Case Study: A Helical Minibinder Against a Bacterial VapC Family Toxin

The target is a VapC family toxin from a bacterial type II toxin-antitoxin system.

Target sequence: MKDRVLIDTDIVLLIQRGNVIATNYALDYIATFDRLSFTELTWYEIVRGYRISGVYQQLDTFESFCQNCDILSLDRKSLDCAANIYADLRKCGELIGEVDILIAGIAIANGMGVATGNVKHFARINGLHVENWAL
Starting binder sequence: MNDESIMSFFVFILNALDDLIKRNSGDPSVRKELKKFRDEILEKMEKVVKENPSLRPRYLAILKKV

Every structure and every binding effect described here was computed; nothing was measured.

Round 1. Edits: Val11 to Ser and Asn15 to Asp, both in the binder's first helix. Predicted effect on the binder's hold on the target: tighter. The pair was carried forward as the current lead. Val11 had only grazed the target's Thr61, and Ser11 did the same. Asn15 had hydrogen-bonded to Thr61 and packed against it, and Asp15 kept both contacts. The modelled contacts therefore do not explain the gain, and because the edits came together, neither can be credited with it.

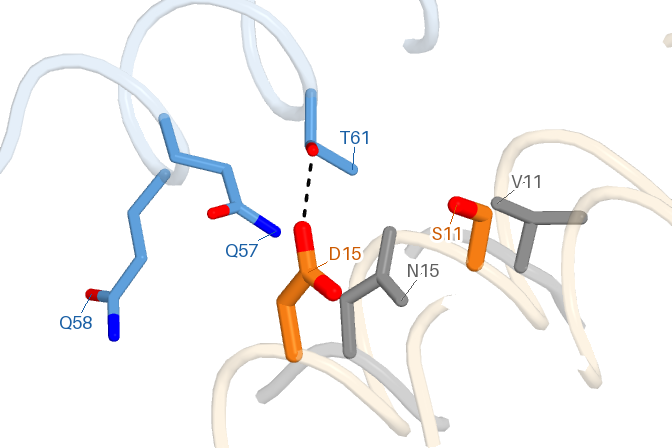
Binder edits Val11 to Ser and Asn15 to Asp near the target's Gln57, Gln58 and Thr61, with the old side chains in gray, the new ones in orange and the target's residues in blue. Dashes in these pictures mark polar contacts in a single prediction; the text follows the consensus of the predictions, so the two can differ.

Round 2. The edit was Lys44 to Ile, in the binder's second helix. After it, the predicted affinity for the target was far lower, and the current lead stayed as it was. Lys44 had lain against the target's Leu27, whereas Ile44 only skimmed it. Away from the edit, the binder's Glu4 also lost its contact with the target's Asn68. A likely reason is reach: the shorter Ile could not cover Leu27 as the long Lys chain had.

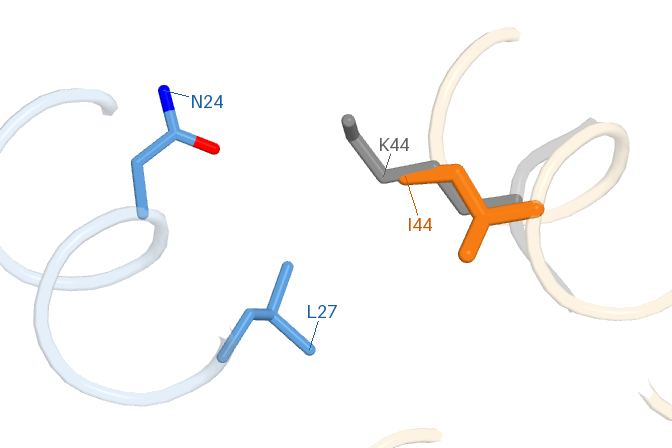
Binder edit Lys44 to Ile beside the target's Asn24 and Leu27.

Round 3. Three edits were made together: Asn2 to Leu in the loop before the first helix, Ser5 to Thr at the start of that helix, and Lys44 to Ile. The interaction between the target and this variant was predicted to suffer badly, and the lead was kept. Asn2 had packed against the target's Asp34 and hydrogen-bonded to it through its own backbone; Leu2 leaned on the target's Ile30 instead. The side chain of Ser5 had hydrogen-bonded to the backbone of Asp34 and Asn68; Thr5 kept only the bond to Asp34, while packing on Ile30 and Asn68. Ile44 had no lasting contact. Some contacts were gained nearby, including a hydrogen bond from the binder's Ser8 to Asn68, but they evidently did not compensate. One plausible factor is that a greasy Leu suits the surroundings of a charged Asp less well than a polar Asn does, though the three effects cannot be separated.

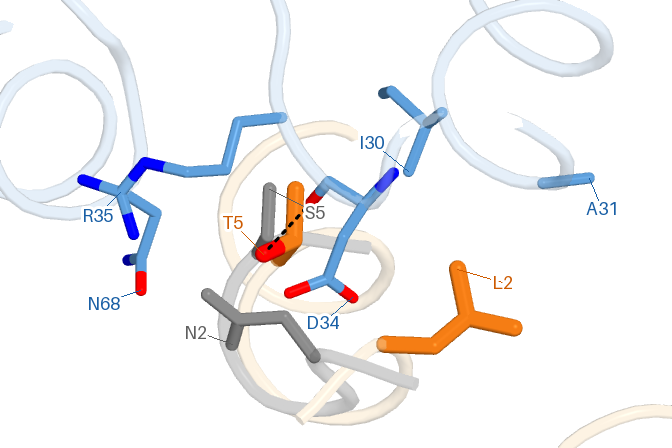
Binder edits Asn2 to Leu and Ser5 to Thr near the target's Ile30, Ala31, Asp34, Arg35 and Asn68.

Round 4. The edits were Met1 to Ile, at the start of the chain, and Phe9 to Asn, in the first helix. Taken together, they were predicted to make the variant bind the target much less tightly than the current lead, which remained in place. Met1 had merely grazed the target's Asp34. Phe9 had been far more deeply engaged, packing against the target's Ile15, Ala26, Leu27, Ile30, Leu36 and Phe65. The model could not place the variant reliably, so its new contacts cannot be read. The probable reason is that a small, polar Asn is a poor substitute for a large aromatic ring among so many greasy residues, although Met1 changed as well.

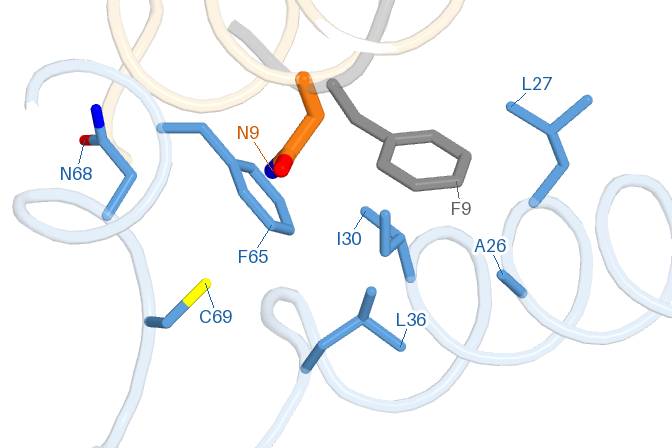
Binder edit Phe9 to Asn near the target's Ala26, Leu27, Ile30, Leu36, Phe65, Asn68 and Cys69, with the variant laid onto the earlier design's pose.

Round 5. The edits were Ala16 to Ser in the first helix, Lys44 to Ile in the second and Arg56 to Leu in the third. Within the binder, this set was predicted to leave affinity for the target about the same, and it was not carried forward. Ser16 packed on the target's Gln16 just as Ala16 had. Ile44 exchanged Leu27 for the target's Val20. Position 56 had no steady contact before or after. The binder's Ser8 gained a hydrogen bond to the target's Asn68, but its Phe37 let go of the target's Val20 and Thr23. These gains and losses may have balanced out.

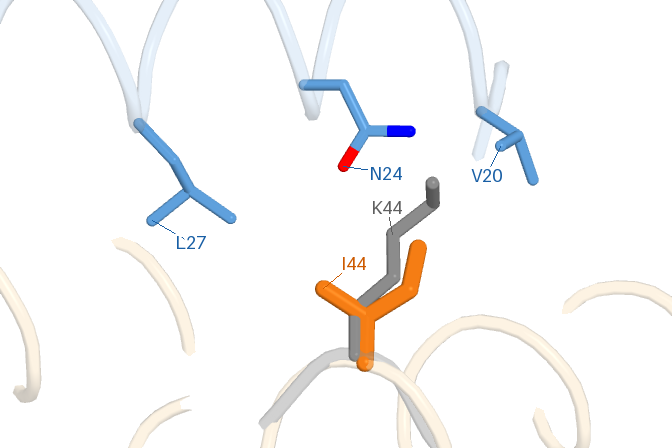
Binder edit Lys44 to Ile near the target's Val20, Asn24 and Leu27, with the old binder laid onto the new pose.

Round 6. Edits: Asn2 to Leu, Lys44 to Ile and Met45 to Leu, the last in the second helix. Predicted effect on the binder's hold on the target: much looser. The lead did not change. Before the edits, Asn2 had packed on the target's Asp34 and bonded to it through its backbone, Lys44 had covered Leu27, and Met45 had made no steady contact. The variant gave no trustworthy pose, so what replaced those contacts is unknown. As before, putting a greasy side chain beside the charged Asp34 may have contributed, but the edits cannot be told apart.

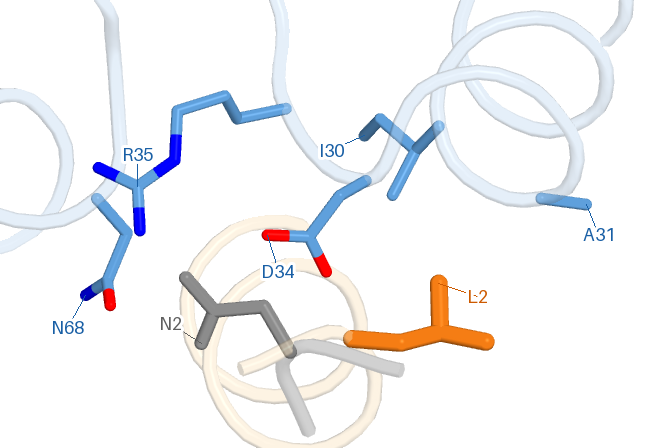
Binder edit Asn2 to Leu near the target's Ile30, Ala31, Asp34, Arg35 and Asn68.

Round 7. The edit was Ile41 to Gln, in the second helix. After it, the predicted affinity for the target was about the same, and the lead was retained. Ile41 had only brushed the target's Thr23 and Leu27, and Gln41 did likewise. Nearby, the binder's Lys44 gave up its packing on Leu27 and formed a hydrogen bond to the target's Asn24. With so light a contact at position 41, there was probably little to win or lose by changing its polarity.

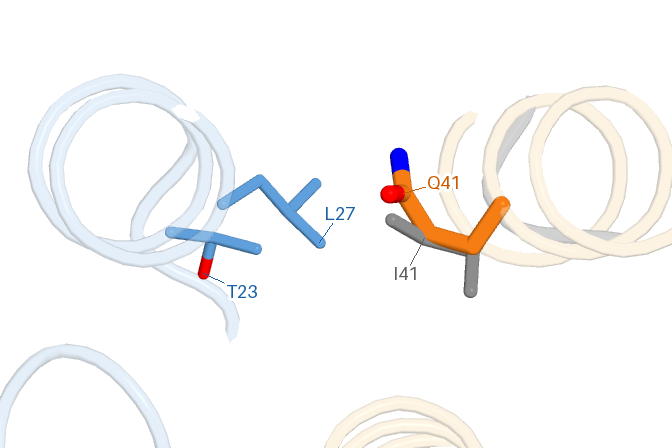
Binder edit Ile41 to Gln beside the target's Thr23 and Leu27.

Round 8. The edits were Glu4 to Asp and Asp19 to Asn, both in the first helix. The interaction between the target and this variant was predicted to be essentially unaffected, and the edits were not adopted. Glu4 had packed on the target's Asn68, which the shorter Asp4 only just reached. Asn19 stayed against the target's Gln58 as Asp19 had, and the binder's Phe12 picked up a contact with Thr61. Asp and Asn are nearly the same size, which may be why the packing at position 19 survived the loss of charge.

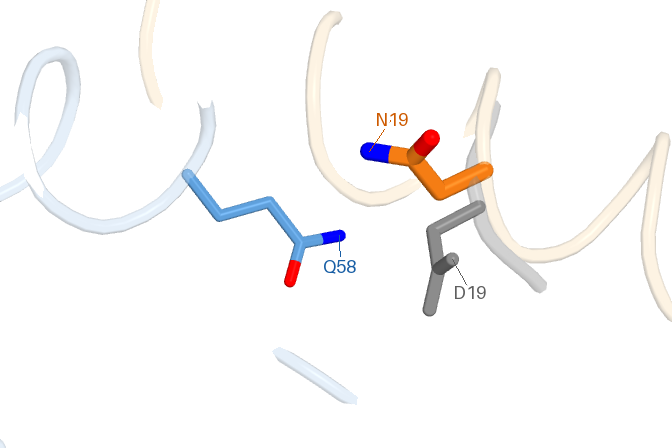
Binder edit Asp19 to Asn beside the target's Gln58.

Round 9. The edit was Phe37 to Ile, in the second helix. Taken alone, it was predicted to make the binder hold the target more tightly than the current lead, and it became part of the new one. Phe37 had packed on the target's Gly18, Val20 and Thr23, while Ile37 kept only Gly18. Elsewhere the binder's Ser8 gained a hydrogen bond to Asn68, Phe12 reached Val12, and Ile13 moved from Thr23 to Ile15; Glu4 lost Asn68. The smaller side chain may have let the first helix settle differently. Yet similar shifts had appeared in rounds 3 and 5 without a gain, so the contacts explain this result only in part.

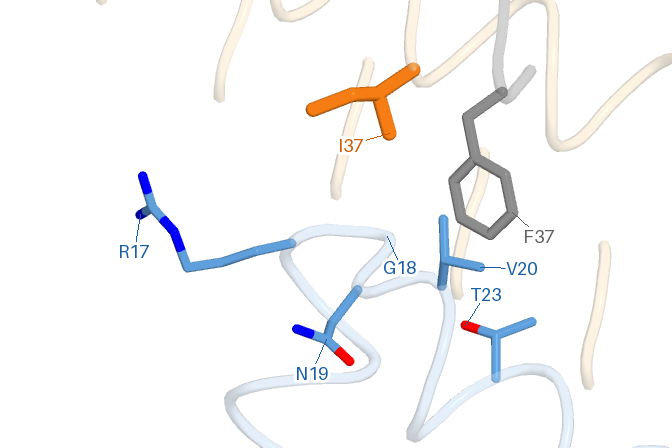
Binder edit Phe37 to Ile near the target's Arg17, Gly18, Asn19, Val20 and Thr23.

Round 10. The edits were Asn2 to Glu in the loop, with Ile13 to Leu and Asp15 to Ser in the first helix. Within the binder, this set was predicted to decrease affinity for the target greatly, and the lead was left alone. Asn2 had packed on the target's Asp34, and Ile13 on its Ile15. Asp15 had packed on and hydrogen-bonded to Thr61, with a further bond from its backbone to Gln58. No dependable pose emerged for the variant. A negative Glu2 would be expected to repel the negative Asp34, but the share owed to each edit is unknown.

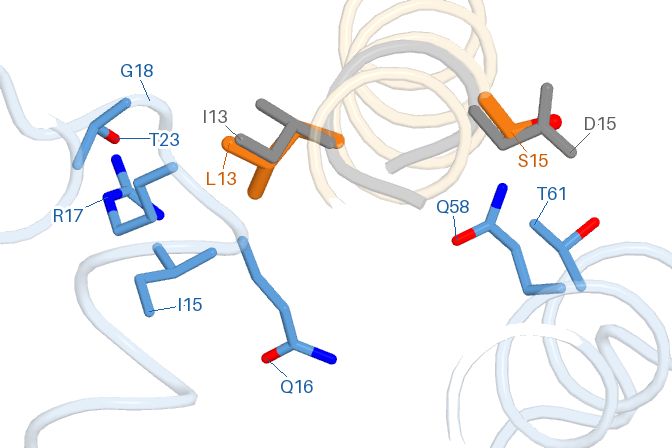
Binder edits Ile13 to Leu and Asp15 to Ser near the target's Ile15, Gln16, Arg17, Gly18, Thr23, Gln58 and Thr61, with the variant laid onto the earlier design's pose.

Round 11. Edit: Glu40 to Ala, in the second helix. Predicted effect on the binder's hold on the target: neither tighter nor looser, to any clear degree. The edit was not kept. Glu40 had just touched the target's Val20, and the small Ala40 made no steady contact at all. A charged side chain beside a greasy Val was probably contributing little, so removing it cost little.

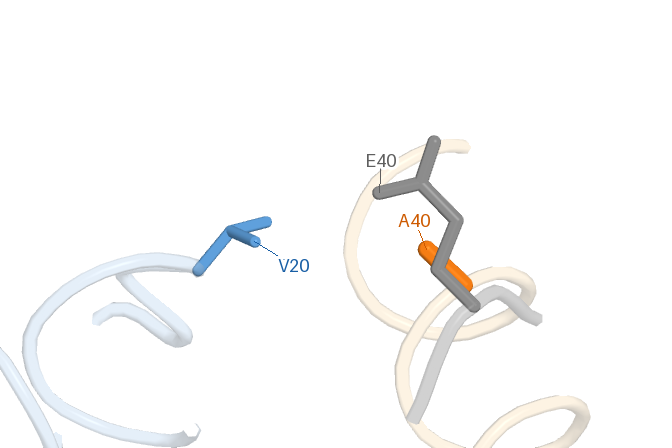
Binder edit Glu40 to Ala beside the target's Val20.

Round 12. The edits were Ala16 to Ser in the first helix, with Lys44 to Ile and Glu51 to Lys in the second. After them, the predicted affinity for the target was higher, and all three entered the new lead. Ser16 kept the packing on the target's Gln16 and the backbone hydrogen bond to Gln58, and added a side-chain hydrogen bond to Gln58. Lys44 had bonded to Asn24 and packed on Leu27; Ile44 packed on Val20 instead. Position 51 touched nothing steadily in either form. The polar group that Ser brings, which Ala lacks, may have helped, but no single edit was isolated.

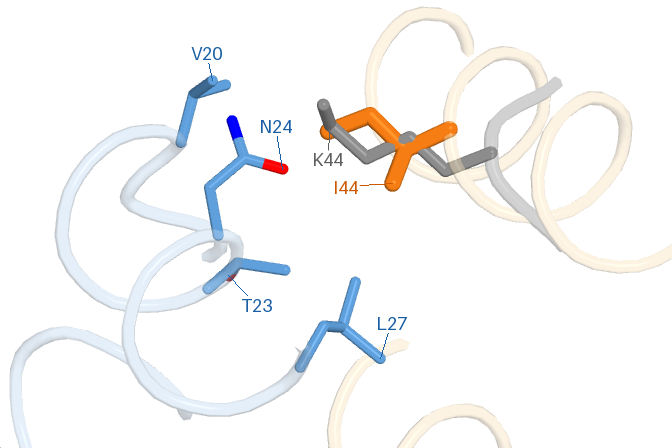
Binder edit Lys44 to Ile near the target's Val20, Thr23, Asn24 and Leu27.

Round 13. The edits were Phe12 to Trp and Ser16 to Gly in the first helix, and Asp39 to Ser in the second. The interaction between the target and this variant was predicted to suffer, and the lead stood. Trp12 kept all of Phe12's partners on the target, Val12, Ile15, Gln16, Phe62 and Phe65, and added Thr61 and a hydrogen bond to Tyr50. Gly16, however, merely skimmed Gln58, losing both hydrogen bonds there and the packing on Gln16. Position 39 made no steady contact either way. The binder's Leu17 and Leu20 also came away from the target's Arg17. Since Gly has no side chain to offer, the loss at position 16 is a likely contributor, though not a proven one.

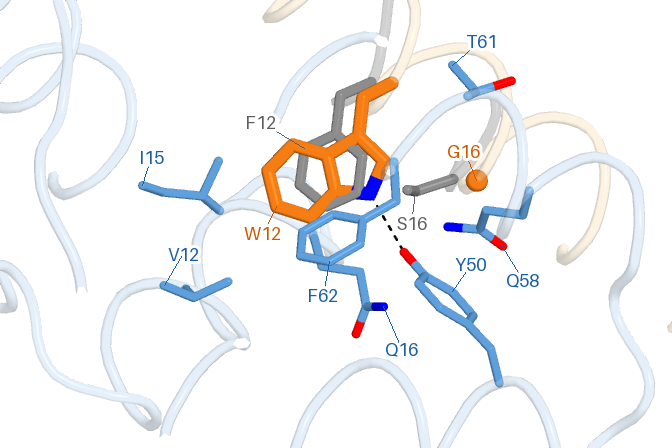
Binder edits Phe12 to Trp and Ser16 to Gly near the target's Val12, Ile15, Gln16, Tyr50, Gln58, Thr61 and Phe62.

Round 14. The edit was Phe12 to Leu, in the first helix. Taken alone, it was predicted to make the binder hold the target far less tightly than the current lead, which was kept. Phe12 had packed among the target's Val12, Ile15, Gln16, Phe62 and Phe65. With Leu12 the model offered no reliable placement. Leu is greasy too, so the probable shortfall is size and aromatic character rather than polarity.

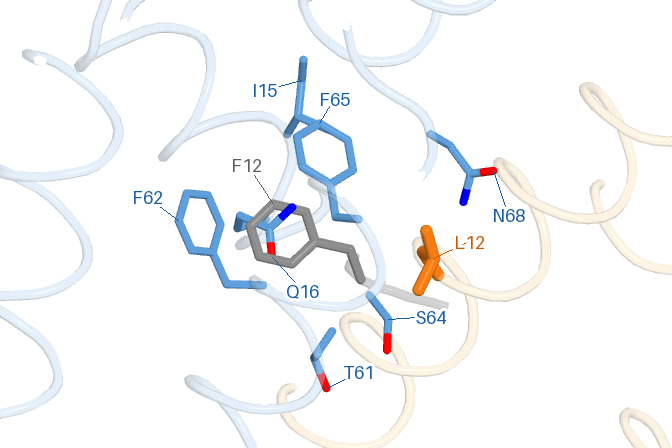
Binder edit Phe12 to Leu near the target's Ile15, Gln16, Thr61, Phe62, Ser64, Phe65 and Asn68.

Round 15. The edit was Leu17 to Tyr, in the first helix. Within the binder, this change was predicted to decrease affinity for the target greatly, and it was dropped. Tyr17 packed on the target's Arg17 and Gly18 exactly as Leu17 had. The differences lay around it: the binder's Phe12 lost Ile15, Ser16 lost its side-chain hydrogen bond to Gln58, and Leu20 lost Arg17, while Asp19 gained a bond to Gln58. The bulkier Tyr may have disturbed its neighbors, but these changes seem modest for so large a drop.

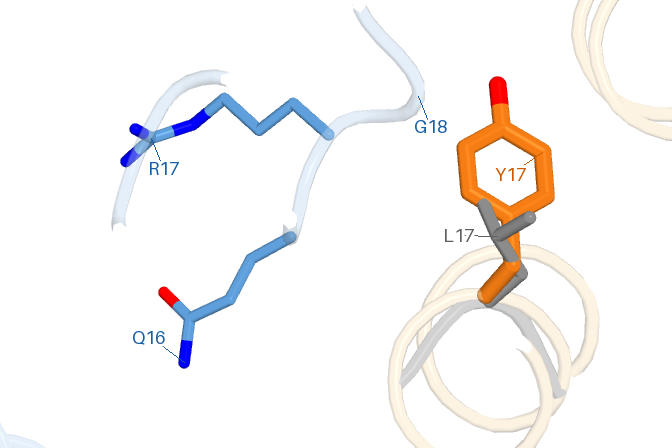
Binder edit Leu17 to Tyr near the target's Gln16, Arg17 and Gly18.

Round 16. Edits: Ser5 to Thr and Asp18 to Asn in the first helix, and Ile41 to Gln in the second. Predicted effect on the binder's hold on the target: about the same. The lead was unchanged. Thr5 lost the side-chain hydrogen bonds that Ser5 had made to the backbone of Asp34 and Asn68, and packed on Ile30. Gln41 kept Ile41's packing on Gly18, added Thr23, and hydrogen-bonded to Thr23 and to the backbone of Gly18. Position 18 was idle throughout, and the binder's Asn2 lost Asp34. The polar Gln's new bonds may have offset those lost at position 5.

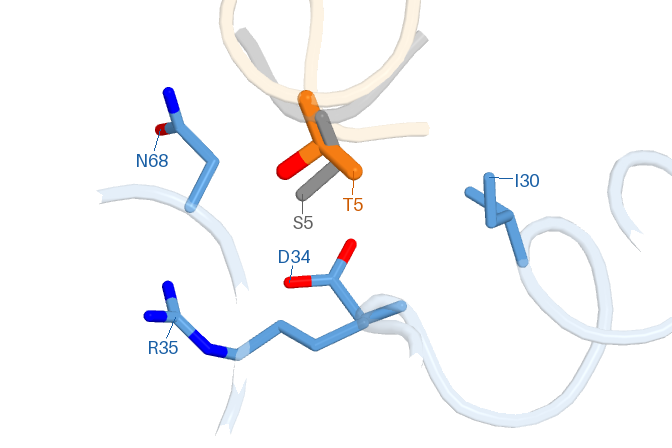
Binder edit Ser5 to Thr near the target's Ile30, Asp34, Arg35 and Asn68.

Round 17. The edits were Ser5 to Thr in the first helix and Lys47 to Glu in the second. After them, the predicted affinity for the target was about the same, and neither was adopted. Thr5 again lost both hydrogen bonds, packing on Ile30 and Asn68 instead. Position 47 had no steady contact with either residue. The binder's Asn2, Ile6 and Leu20 each lost a contact, and Ser8 gained one with Phe65. Thr's extra greasy surface may have made up for some of this, but the contacts alone would have suggested a weaker hold.

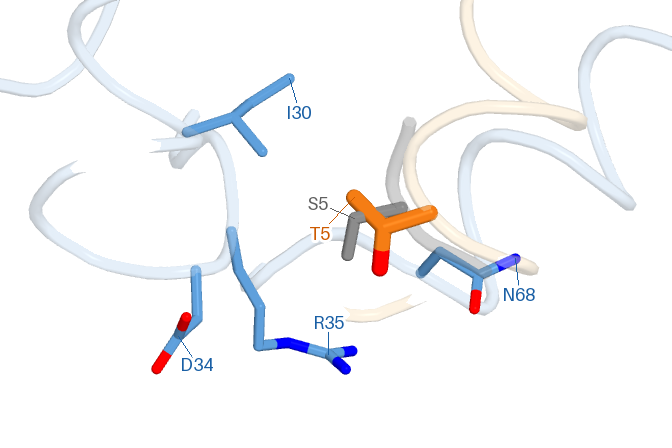
Binder edit Ser5 to Thr near the target's Ile30, Asp34, Arg35 and Asn68.

The best design overall was the lead set in round 12. It carried Val11 to Ser, Asn15 to Asp, Ala16 to Ser, Phe37 to Ile, Lys44 to Ile and Glu51 to Lys, and was predicted to bind far better than the starting design.

Final binder sequence: MNDESIMSFFSFILDSLDDLIKRNSGDPSVRKELKKIRDEILEIMEKVVKKNPSLRPRYLAILKKV

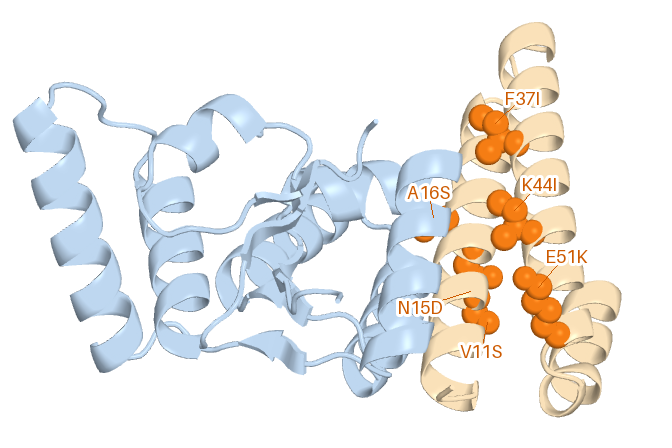
The whole final complex, with the target in pale blue, the binder in pale orange and the side chains that differ from the starting design as orange spheres.

What this target wants from a binder, as far as the predictions go, is a first helix with a greasy, well-fitted face. Phe12 is the clearest case: the predictions favor a large aromatic there, among the target's Val12, Ile15, Phe62 and Phe65, and disfavor Leu. Trp kept those contacts but was tried only alongside other edits. Phe9 fills a similar greasy pocket, and a small polar residue there looks unwise, though that test also changed Met1. Leu17 is best left alone, since Tyr was strongly disfavored.

Around that core, polar side chains appear to suit the edges. Asn2 sits by the target's Asp34, and every set that replaced it with Leu or Glu fared far worse, though never in isolation. Asp15 beside Thr61 and Ser16 beside Gln58 both belong to the best design; Gly16 appeared only in a losing set. Ser5 can apparently become Thr at little cost, despite the lost hydrogen bonds.

On the second helix, the predictions favor Ile over the bulkier Phe at position 37. Position 44 depends on its surroundings: Ile did badly alone when it barely met Leu27, but appeared in neutral and improved sets when it packed on Val20. Positions 40 and 41 tolerated change, so effort is better spent on the first helix than on residues that scarcely meet the target.